Client: Before we discuss any change, what are the two sequences?

Consultant: The target is phosphopantetheine adenylyltransferase from Actinomycetes, an enzyme of coenzyme A biosynthesis. The binder is an antibody Fv, a heavy and a light variable domain.

Target: MSTVVCPGSFDPLTYGHVDIVRRAAQLFDNVIVCVAHNPNKQGLFTVAERLEILQEEFSDIPNVTSDSFAGLLVDYCTNVEACAVVKGIRSNQDYEYELPMAHVNKQLSGIDTIFLPTSPELSFISSSVVKEVVRFGGDASGLVPPIVLKKLLKRL
Starting binder, heavy then light: VH: EVQLVESGGGLVQPGRSLRLSCTTSGFIFIESTISWFRQAPGKGLEWVGFIGNIGLKSTAEYAAFVKGRFTISRDDSRSIAYLQMTSLKPEDTAVYYCSRLDVDDDFTSYWGQGTLVTVSS VL: DILMTQTPLSLSVTPGQPASISCKSSQSLDGNKFFIGLYWYLQKPGQSPQLLIYEASNRASGVPERFSGSGSGTDFTLKIRRVEAEDVGVYYCMQLLKKQFTFGQGTKVEIK

This is the structural model for those sequences.
Amino acid sequence: MSTVVCPGSFDPLTYGHVDIVRRAAQLFDNVIVCVAHNPNKQGLFTVAERLEILQEEFSDIPNVTSDSFAGLLVDYCTNVEACAVVKGIRSNQDYEYELPMAHVNKQLSGIDTIFLPTSPELSFISSSVVKEVVRFGGDASGLVPPIVLKKLLKRL
Amino acid sequence: EVQLVESGGGLVQPGRSLRLSCTTSGFIFIESTISWFRQAPGKGLEWVGFIGNIGLKSTAEYAAFVKGRFTISRDDSRSIAYLQMTSLKPEDTAVYYCSRLDVDDDFTSYWGQGTLVTVSS
Amino acid sequence: DILMTQTPLSLSVTPGQPASISCKSSQSLDGNKFFIGLYWYLQKPGQSPQLLIYEASNRASGVPERFSGSGSGTDFTLKIRRVEAEDVGVYYCMQLLKKQFTFGQGTKVEIK
């Protein structure tokens, strides 16, 4: 029985994240979508709000659960007995950043990192793109799921 | 290392055209909005316009004084933004900067060194 | 267009003394509930501008703790607790609201 962790800030959740999680759920027995919490920073959404969004968005997929953690990803993965971390790769630059992290995590705890290339039409979507769109007064529809868009519009 | 480098400035006669380039490296260009600013000699900073990231559908926005004379564009395959200026006037004389505001967790502003455009007979 | 008005336009400060710069906007910069569209920049002599404060009160990366920003709505303040020689230059407030940027006139800070 395979359990994988899809970690991220998910601040906010984007269609790029949704694509990766849904594809991981087709490949592995259990998927934990896990908010990596930085207690020193206030995000666009609180951790509680991010968990609510994740739970609603993935409510139609029985093998997906939501969680959060602070501290080291590898410690979390050990505690939940995950066999791997799954991360989306949108570009060569993503890969160059993520590969050293994957090596360190393997050495620290033996956990492997699995990279999924994003669907080409979603490769430009990131939380950073969405934050910039919102700050520059743009329209985030088509970048984020309806639950996220609804929460963004309530605050504009 | 993040870099933005402006080029294409110089002396040009009123009524003529000039294209400035902003060559970038060290960041994910397609995710970034690139802004153009200018500063006339001895004067303050003035926003010219920006070209939006792919989430903003790479659309451009302009300051009111532009009045259709300038066009901002981007070439995402080469990581270059452009400022096409037409119908240049002496009051367009300035150092032109391109800039990127990183809007992630620890905000950082990146500016080029500027390129001088002098509009004079 | 949103008009940004800075006061004073010029400031002479003895090293080690505080400085304060005001910025007023012609309309509220609280455009949404997430953040305030007000930024402070410093342009040192012969250099490109650098970001000091984002979203009214947050120091940008690498900015010394002696700089602080405050304010909301239409009234904003940049404070330098103890001015140092390296702080000379022109300070600008800038707004980003509704896809538009507008700078204040600038405040020149000099050492006495």
């Amino acid at each position: 029985m395979s359990t994988v962790v899809c970690p991220g800030s998910f601040d906010p959740l984007t269609y790029g994240h949704v694509d990766i999680v849904r594809r991981a759920a087709q490949l592995f027995d259990n998927v934990i979508v896990c908010v990596a919490h930085n207690p020193n920073k206030q995000g666009l959404f609180t951790v509680a709000e991010r968990l609510e969004i994740l739970q609603e968005e993935f409510s139609d997929i029985p093998n997906v659960t939501s969680d959060s953690f602070a501290g080291l990803l590898v410690d979390y993965c050990t505690n939940v007995e995950a066999c791997a971390v799954v991360k989306g790769i949108r570009s060569n630059q993503d890969y160059e950043y993520e590969l050293p992290m994957a090596h360190v995590n393997k050495q620290l705890s033996g956990i492997d990192t699995i990279f999924l290339p994003t669907s080409p039409e979603l490769s430009f979507i990131s939380s950073s793109v969405v934050k910039e769109v919102v700050r520059f007064g743009g329209d985030a529809s088509g970048l984020v799921p309806p639950i996220v868009l609804k929460k963004l519009l309530k605050r504009l | 290392e993040v870099q933005l480098v402006e080029s294409g400035g110089g002396l040009v006669q009123p009524g003529r055209s000039l294209r400035l380039s902003c060559t970038t490296s060290g960041f994910i260009f397609i995710e970034s909005t690139i802004s153009w600013f200018r500063q006339a000699p001895g004067k303050g900073l003035e926003w010219v316009g920006f070209i939006g990231n792919i989430g903003l559908k790479s659309t451009a926005e302009y300051a009111a004084f532009v009045k259709g004379r300038f066009t901002i564009s981007r070439d995402d395959s080469r990581s270059i933004a452009y400022l096409q200026m037409t119908s240049l006037k002496p009051e367009d004389t300035a150092v032109y900067y391109c800039s990127r505001l990183d809007v992630d967790d620890d905000f950082t502003s990146y500016w080029g060194q500027g390129t001088l455009v002098t509009v004079s007979s | 267009d949103i008009l940004m008005t800075q006061t004073p336009l010029s400031l002479s400060v003895t090293p080690g003394q505080p400085a304060s710069i005001s910025c007023k906007s012609s309309q509220s910069l609280d455009g949404n509930k997430f953040f305030i569209g007000l930024y402070w920049y410093l342009q040192k002599p012969g250099q490109s501008p650098q970001l000091l404060i984002y979203e009214a009160s947050n120091r940008a990366s690498g900015v010394p703790e002696r700089f602080s920003g405050s304010g909301s709505g239409t009234d904003f303040t940049l404070k330098i607790r103890r001015v140092e020689a390296e702080d000379v230059g022109v300070y600008y407030c800038m707004q980003l609201l509704k896809k538009q940027f507008t700078f204040g006139q600038g405040t020149k800070v000099e050492i006495k």

Residues are numbered sequentially along each chain. Structures and binding outcomes alike are calculated here, not observed in an experiment.

Client: Where does the starting antibody sit?

Consultant: Mostly on the target's helix from Ser128 to Phe136, with the light chain reaching a second helical stretch around Leu152 to Arg155. In the model, heavy Glu31 pairs with target Arg90, heavy Thr33 hydrogen-bonds to Glu132, and heavy Phe50 and Leu56 cover Phe136. Heavy Asp106 pairs with Lys41. On the light chain, Glu55 pairs with Arg135, Phe34 and Phe35 lie along the helices, and Leu96 and Phe101 meet Phe136.

Client: Step 1 is heavy Thr33→Lys / light Lys99→Leu. Claim: this variant and the baseline bind the target about equally. True or false?

Consultant: False; the variant is predicted to bind far worse, so the baseline stays. Heavy Thr33, in CDR-H1, hydrogen-bonds to target Glu132 and touches Phe136; light Lys99, in CDR-L3, rests on Gly137. With both changed, the model finds no dependable placement. Lysine's extra length may crowd the spot at heavy 33, but the two substitutions are not separated.

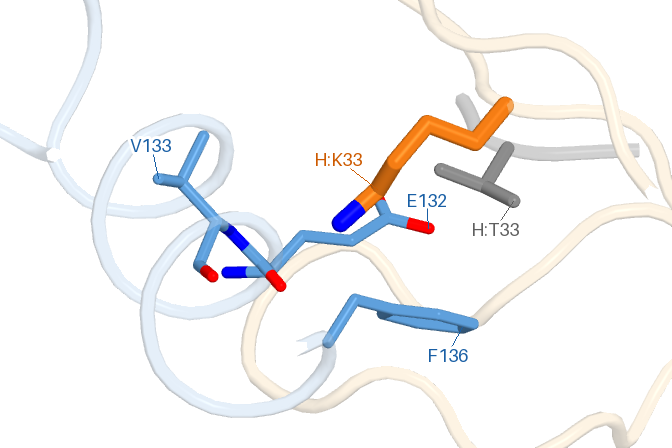
Heavy Thr33→Lys near target Glu132, Val133 and Phe136, with the old side chain gray, the new one orange and the target blue, laid onto the earlier design's pose. Each close-up shows one of several predicted models, with close polar atoms joined by dashes; the text goes by what most predictions agree on, which may be fewer bonds.

Client: In step 2, is heavy Asp106→Met / light Asn32→Ile likely to strengthen binding?

Consultant: No, the prediction is much weaker binding, and the baseline is unchanged. Heavy Asp106, in CDR-H3, forms a salt bridge with target Lys41, while light Asn32, in CDR-L1, touches Leu156. The variant's binding position can't be trusted. One likely contributor is that methionine has no charge to offer Lys41.

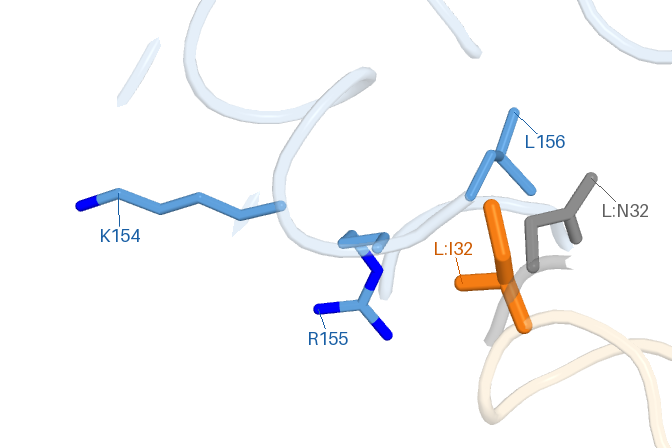
Light Asn32→Ile near target Lys154, Arg155 and Leu156.

Client: Step 3 is heavy Glu31→Asp / Thr33→Trp / Asn53→Trp. Is that a gain or a loss for binding, in your view?

Consultant: Seemingly a large loss, by prediction; the baseline holds. Heavy Glu31 pairs with target Arg90 and hydrogen-bonds to Ser126. Heavy Thr33 bonds to Glu132, and heavy Asn53, in CDR-H2, only grazes the helix at Val129, Glu132 and Val133. No reliable contacts can be read for the replacements. Two bulky tryptophans may simply be too large here, though the trio can't be untangled.

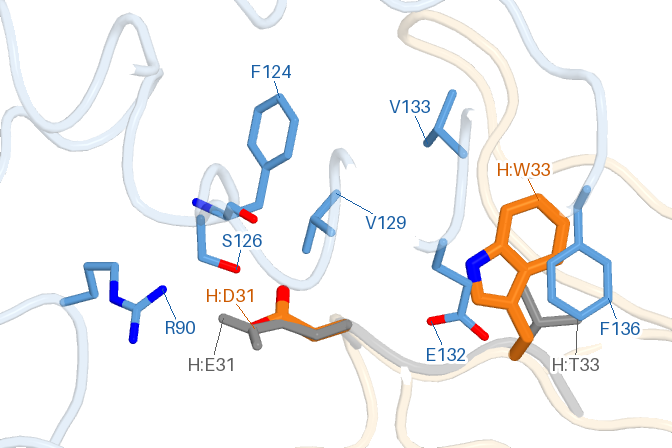
Heavy Glu31→Asp / Thr33→Trp near target Arg90, Ser126, Val129, Glu132 and Phe136, laid onto the earlier design's pose.

Client: Step 4 is heavy Ile28→Leu / Thr33→His / Leu56→Asn. Claim: it matches the baseline. True or false?

Consultant: False; the variant is predicted to bind worse, and the baseline stays. Heavy Leu28 keeps the old contact with target Gln93, and heavy His33 keeps both hydrogen bonds to Glu132 and the contact with Phe136. The visible change is at heavy 56, in CDR-H2: leucine covers Val133 and Phe136, whereas asparagine only skims Val133 and Gly138. Polar asparagine probably suits that greasy surface less well.

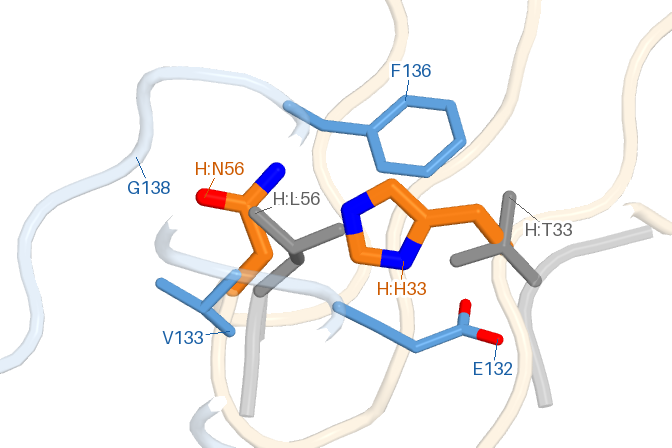
Heavy Thr33→His / Leu56→Asn near target Glu132, Val133, Phe136 and Gly138.

Client: For step 5, is heavy Thr33→Asn / Gly55→Arg likely to strengthen binding?

Consultant: No, it is predicted to weaken it greatly; the baseline remains. Heavy Thr33 has its bonds to target Glu132, and heavy Gly55, in CDR-H2, lies at the fringe of Phe124, Val129, Val133 and Leu143. The model can't place the variant convincingly. A long, charged arginine is probably a poor match for that mostly greasy patch, but asparagine may share the blame.

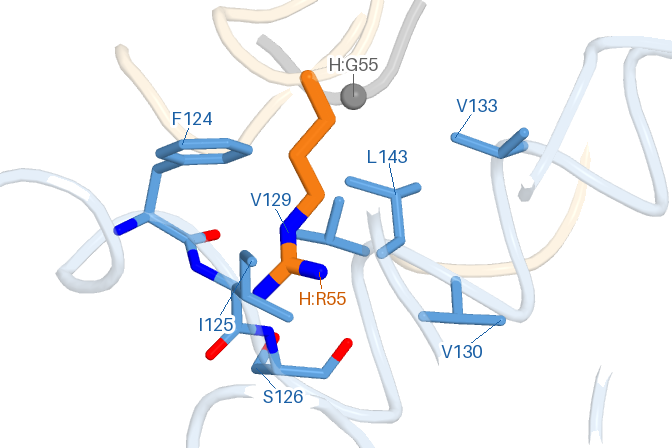
Heavy Gly55→Arg near target Phe124, Val129, Val133 and Leu143, laid onto the earlier design's pose.

Client: Step 6 is heavy Phe50→Lys / light Leu96→Gln / light Lys99→Arg. Gain or loss?

Consultant: Seemingly a large loss in the predictions, so the baseline stands. Heavy Phe50 and light Leu96 both press against target Phe136, and light Lys99 sits on Gly137. The new complex has no trustworthy geometry. Replacing two greasy side chains beside Phe136 with polar ones is a plausible cause, although no single substitution is isolated.

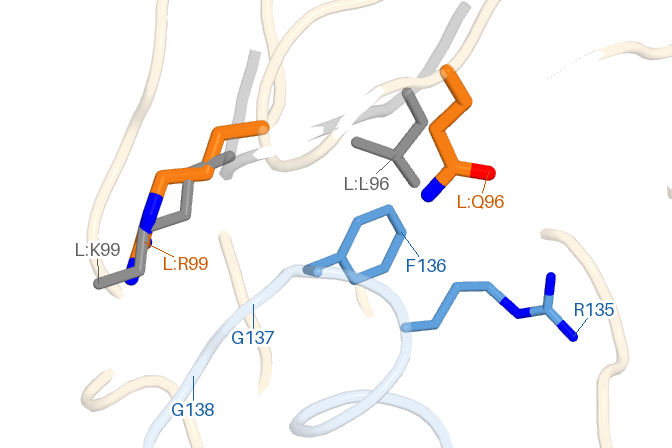
Light Leu96→Gln / Lys99→Arg near target Arg135, Phe136, Gly137 and Gly138.

Client: Step 7 is heavy Thr33→Trp / heavy Phe107→Leu / light Phe35→Arg. Claim: it binds about as well as the baseline. True or false?

Consultant: False; much worse binding is predicted, and the baseline is kept. Heavy Thr33 bonds to target Glu132, heavy Phe107 in CDR-H3 lies on Arg135, and light Phe35 in CDR-L1 touches Val134 and Arg135. The variant yields no settled interface. Light Arg35 would bring positive charge towards Arg135, a likely but unisolated problem.

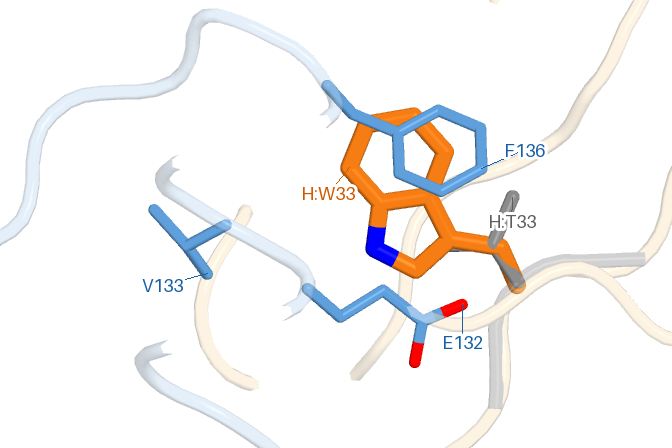
Heavy Thr33→Trp near target Glu132, Val133 and Phe136, laid onto the earlier design's pose.

Client: Step 8 is a single substitution, heavy Phe27→Tyr. Is it likely to strengthen binding?

Consultant: No, it probably weakens it, according to the model, and the baseline doesn't change. Heavy Phe27, in CDR-H1, has no lasting target contact; Tyr27 just brushes Gln93. Elsewhere, light Phe34 gains Val134, light Leu96 gains Arg135 and light Lys99 gains Phe136. Those contacts don't explain the decline.

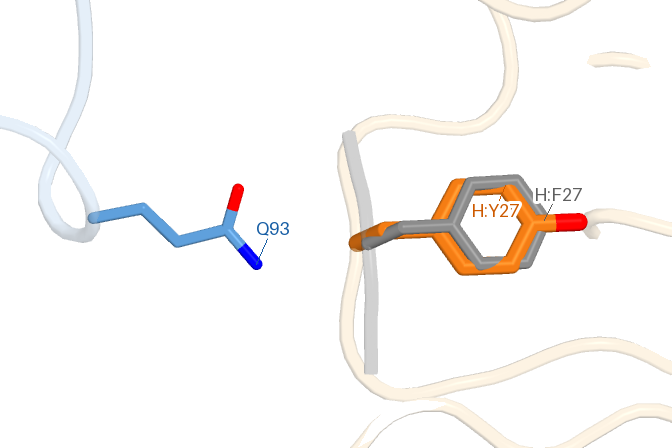
Heavy Phe27→Tyr near target Gln93.

Client: And step 9, heavy Leu56→Tyr / Val103→Ser: gain or loss?

Consultant: Seemingly a large loss, again as a prediction; the baseline survives. Heavy Leu56 covers target Val133 and Phe136, while heavy Val103, in CDR-H3, lies against Lys131, Glu132 and Arg135. No firm binding arrangement emerges for the pair. Serine is smaller and more polar than valine, so it may cover the helix less well, but tyrosine at heavy 56 could matter as much.

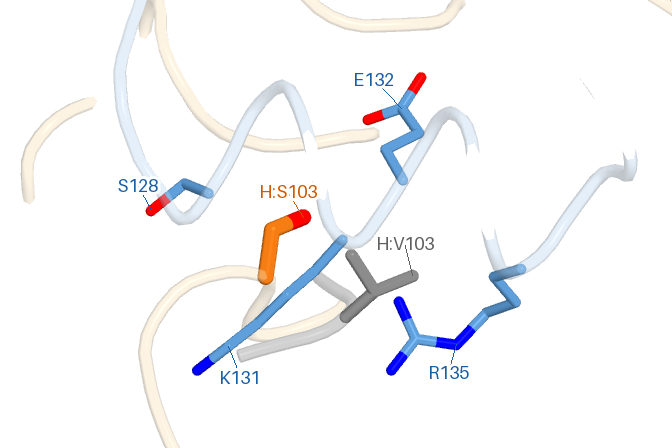
Heavy Val103→Ser near target Ser128, Lys131, Glu132 and Arg135.

Client: Step 10 is heavy Asp105→Val / Asp106→Tyr. Claim: no real difference from the baseline. True or false?

Consultant: False; the variant is predicted to bind far worse, and the baseline stays put. Both aspartates are in CDR-H3 by target Lys41: heavy Asp105 touches it and heavy Asp106 pairs with it. The model loses a credible interface when both change. Removing two negative charges beside a lysine is the likely reason.

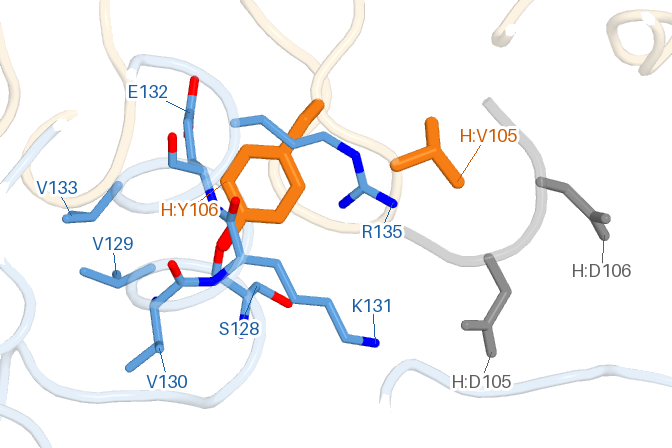
Heavy Asp105→Val / Asp106→Tyr near target Ser128, Lys131, Glu132 and Arg135, laid onto the earlier design's pose.

Client: Is step 11, light Lys33→Val alone, likely to strengthen binding?

Consultant: Yes, likely: the prediction is better binding, and this variant becomes the baseline. Light Lys33, in CDR-L1, makes a backbone-to-backbone hydrogen bond with target Arg155 and touches its side chain. Val33 gives that up for light contact with Leu152 and Leu153, and light Phe34 loses Phe45. The gain despite lost contacts may reflect removing a positive charge from beside Arg155.

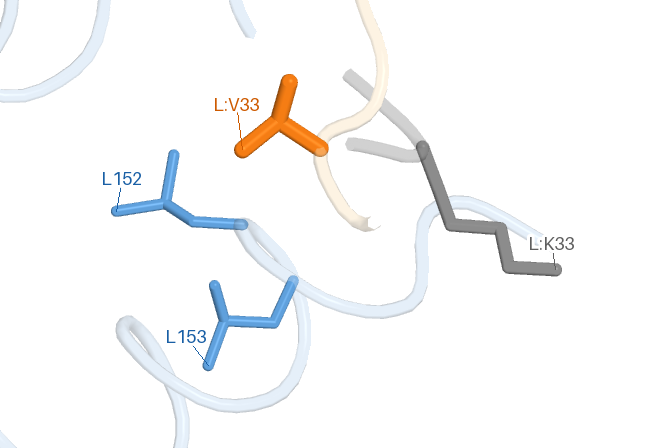
Light Lys33→Val near target Leu152 and Leu153, with the old binder laid onto the new pose.

Client: Step 12 builds on that with heavy Thr33→Val / heavy Gly52→Phe / light Phe34→Val. Gain or loss?

Consultant: Seemingly a gain, with better binding predicted; the trio joins the baseline. Heavy Val33 loses both hydrogen bonds to target Glu132 but still touches it and Phe136. Heavy Gly52, in CDR-H2, had no steady contact; Phe52 covers Val133, Phe136 and Gly138. Light Val34 drops Leu44, keeps Leu152 and adds a backbone-to-backbone hydrogen bond there. Heavy Asn53 now bonds to the backbone of Val129, while heavy Phe107 leaves Arg135. The new greasy cover from Phe52 may help, but credit can't be divided.

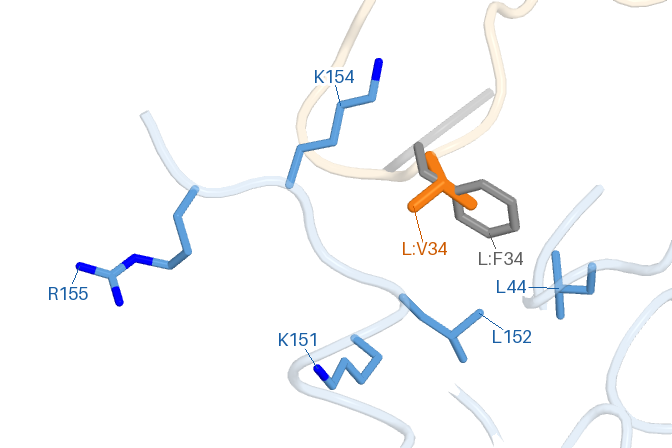
Light Phe34→Val near target Leu44, Leu152, Lys154 and Arg155.

Client: Step 13 is heavy Ile28→Pro / heavy Leu56→Ile / light Glu55→Asp. Claim: it equals the new baseline. True or false?

Consultant: False; far worse binding is predicted, so the step 12 baseline stays. The antibody shifts on the target. Heavy Pro28 merely grazes Gln93, and heavy Ile56 loses Val133 and Gly138. Light Asp55, in CDR-L2, still pairs with Arg135. Heavy Glu31 loses Ser126, and heavy Phe52 loses Phe136 and Gly138; gains at Arg135 from heavy Phe107 and light Tyr39 don't compensate. Which substitution drives the shift is unclear.

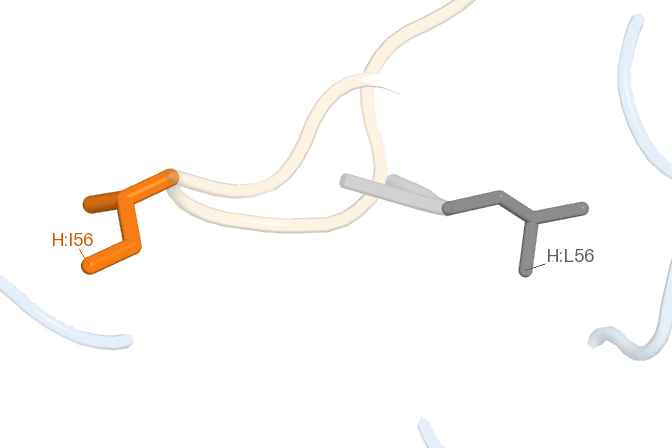
Heavy Leu56→Ile, with the old binder laid onto the new pose and no target residue close enough to be drawn.

Client: Is step 14, light Asn32→Ser, likely to strengthen binding?

Consultant: No, it is probably neutral, by prediction, and the baseline is retained. Asparagine and serine alike lie loosely by target Leu152, Leu153 and Lys154. Heavy Phe107 regains Arg135, without a clear benefit. Swapping one small polar side chain for another at a loose edge plausibly changes little.

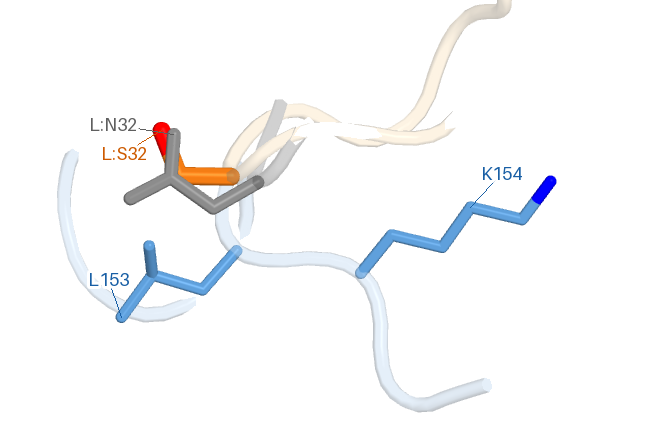
Light Asn32→Ser near target Leu153 and Lys154.

Client: Step 15 is heavy Asn53→Leu / heavy Asp104→Pro / light Glu55→Asp. Gain or loss?

Consultant: Seemingly a large loss, as modelled; the baseline is untouched. Heavy Leu53 loses the hydrogen bond to the backbone of target Val129. Heavy Pro104, in CDR-H3, touches Ser128 and Lys131 but loses the salt bridge with Lys131, since proline carries no charge. Light Asp55 keeps its pairing with Arg135. The antibody also shifts, costing heavy Phe52 its contacts with Phe136 and Gly138, so the losses can't be assigned to one substitution.

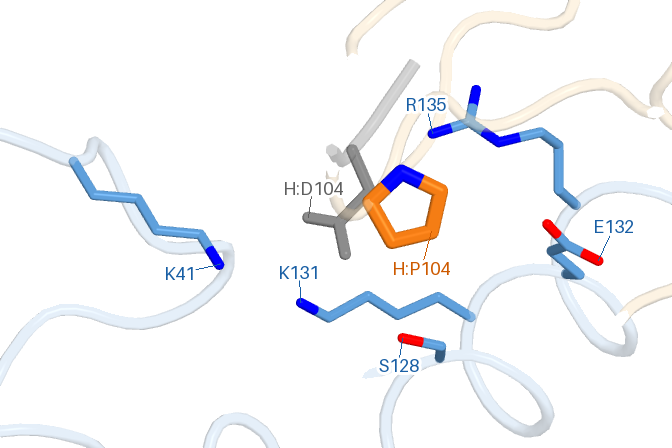
Heavy Asp104→Pro near target Lys41, Ser128, Lys131, Glu132 and Arg135.

Client: Step 16 is heavy Phe52→Val / Val103→Ile. Claim: it holds level with the baseline. True or false?

Consultant: False; the predicted binding is far worse, and the baseline remains. Heavy Phe52 covers target Val133, Phe136 and Gly138; the smaller Val52 only skims Val129, probably too little cover. Heavy Ile103 trades Arg135 for Lys131 and Glu132. The antibody moves, bringing heavy Ile28 to Tyr97, but heavy Glu31 loses Ser126 and Val129, and heavy Asn53 loses its bond to Val129. The pair remains unseparated.

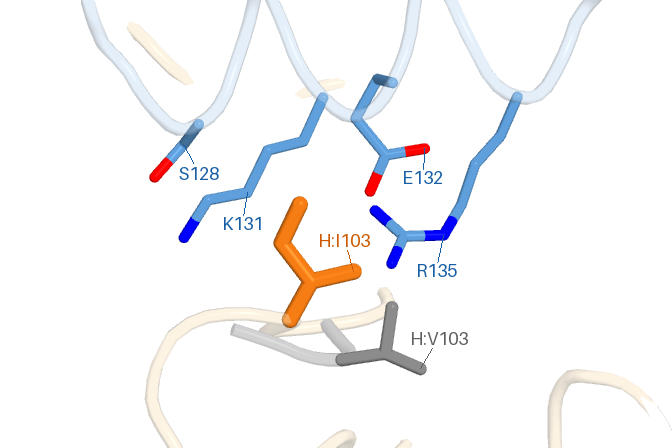
Heavy Val103→Ile near target Ser128, Lys131, Glu132 and Arg135, with the old binder laid onto the new pose.

Client: In step 17, is light Gly31→Asp / Asn32→Asp likely to strengthen binding?

Consultant: Yes, likely; better binding is predicted, and the pair enters the baseline. Yet neither aspartate, both in CDR-L1, makes a steady target contact. Elsewhere, heavy Val103 gains a backbone hydrogen bond to Arg135, heavy Asp105 touches Lys41 and heavy Phe107 returns to Arg135. Negative charge in the neighbourhood of Lys154 might help at a distance, but the direct contacts don't establish that.

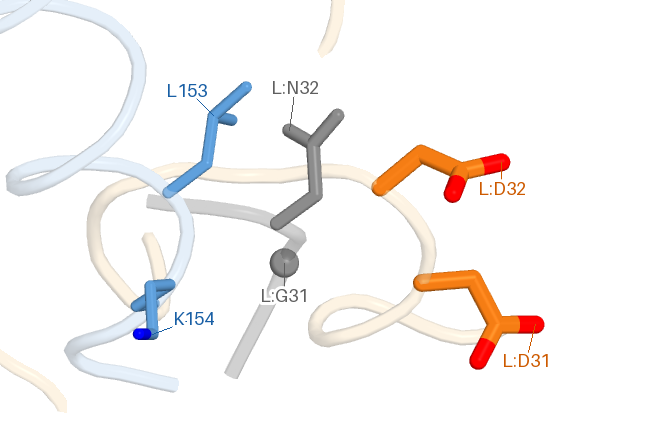
Light Gly31→Asp / Asn32→Asp near target Leu153 and Lys154.

Client: Which design finishes best?

Consultant: The one from step 17, which also carries the substitutions from steps 11 and 12. It is predicted to bind far better than the starting antibody.

Final binder, heavy then light: VH: EVQLVESGGGLVQPGRSLRLSCTTSGFIFIESVISWFRQAPGKGLEWVGFIFNIGLKSTAEYAAFVKGRFTISRDDSRSIAYLQMTSLKPEDTAVYYCSRLDVDDDFTSYWGQGTLVTVSS VL: DILMTQTPLSLSVTPGQPASISCKSSQSLDDDVVFIGLYWYLQKPGQSPQLLIYEASNRASGVPERFSGSGSGTDFTLKIRRVEAEDVGVYYCMQLLKKQFTFGQGTKVEIK

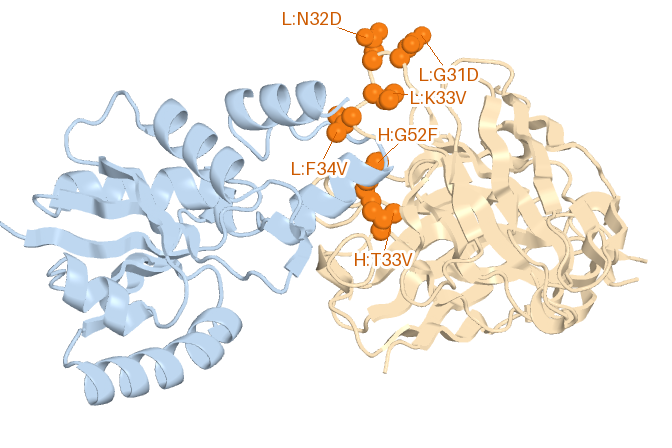
The whole final complex, with the target pale blue, the binder pale orange and the side chains that differ from the start as orange spheres.

Client: So what does this target want from a binder?

Consultant: The predictions favor greasy cover over Val133, Phe136 and Gly138 on the target. Heavy Phe50, Phe52 and Leu56, with light Leu96 and Phe101, provide it. Polar or smaller replacements there appear only in losing sets, as do tyrosine and isoleucine at heavy 56. At heavy 33, compact valine belongs to a winning set, while lysine, tryptophan, histidine and asparagine appear only in losing ones; none was tested alone.

They also favor acids facing the target's basic residues: heavy Asp104 for Lys131, heavy Asp105 for Lys41 and light Glu55 for Arg135. Keep heavy Asp106 too, with less certainty, because its early pairing with Lys41 is absent from the final model. Heavy Asn53 is worth keeping for its bond to Val129.

On the light chain, uncharged valine at 33 is favored over lysine, the clearest lesson because it was tested alone. Aspartates at 31 and 32 help as a pair, for reasons still uncertain, while serine at 32 is neutral. Avoid adding positive charge near Arg135 and Arg155, and leave heavy Phe27 alone: even its small change to tyrosine is predicted to cost affinity.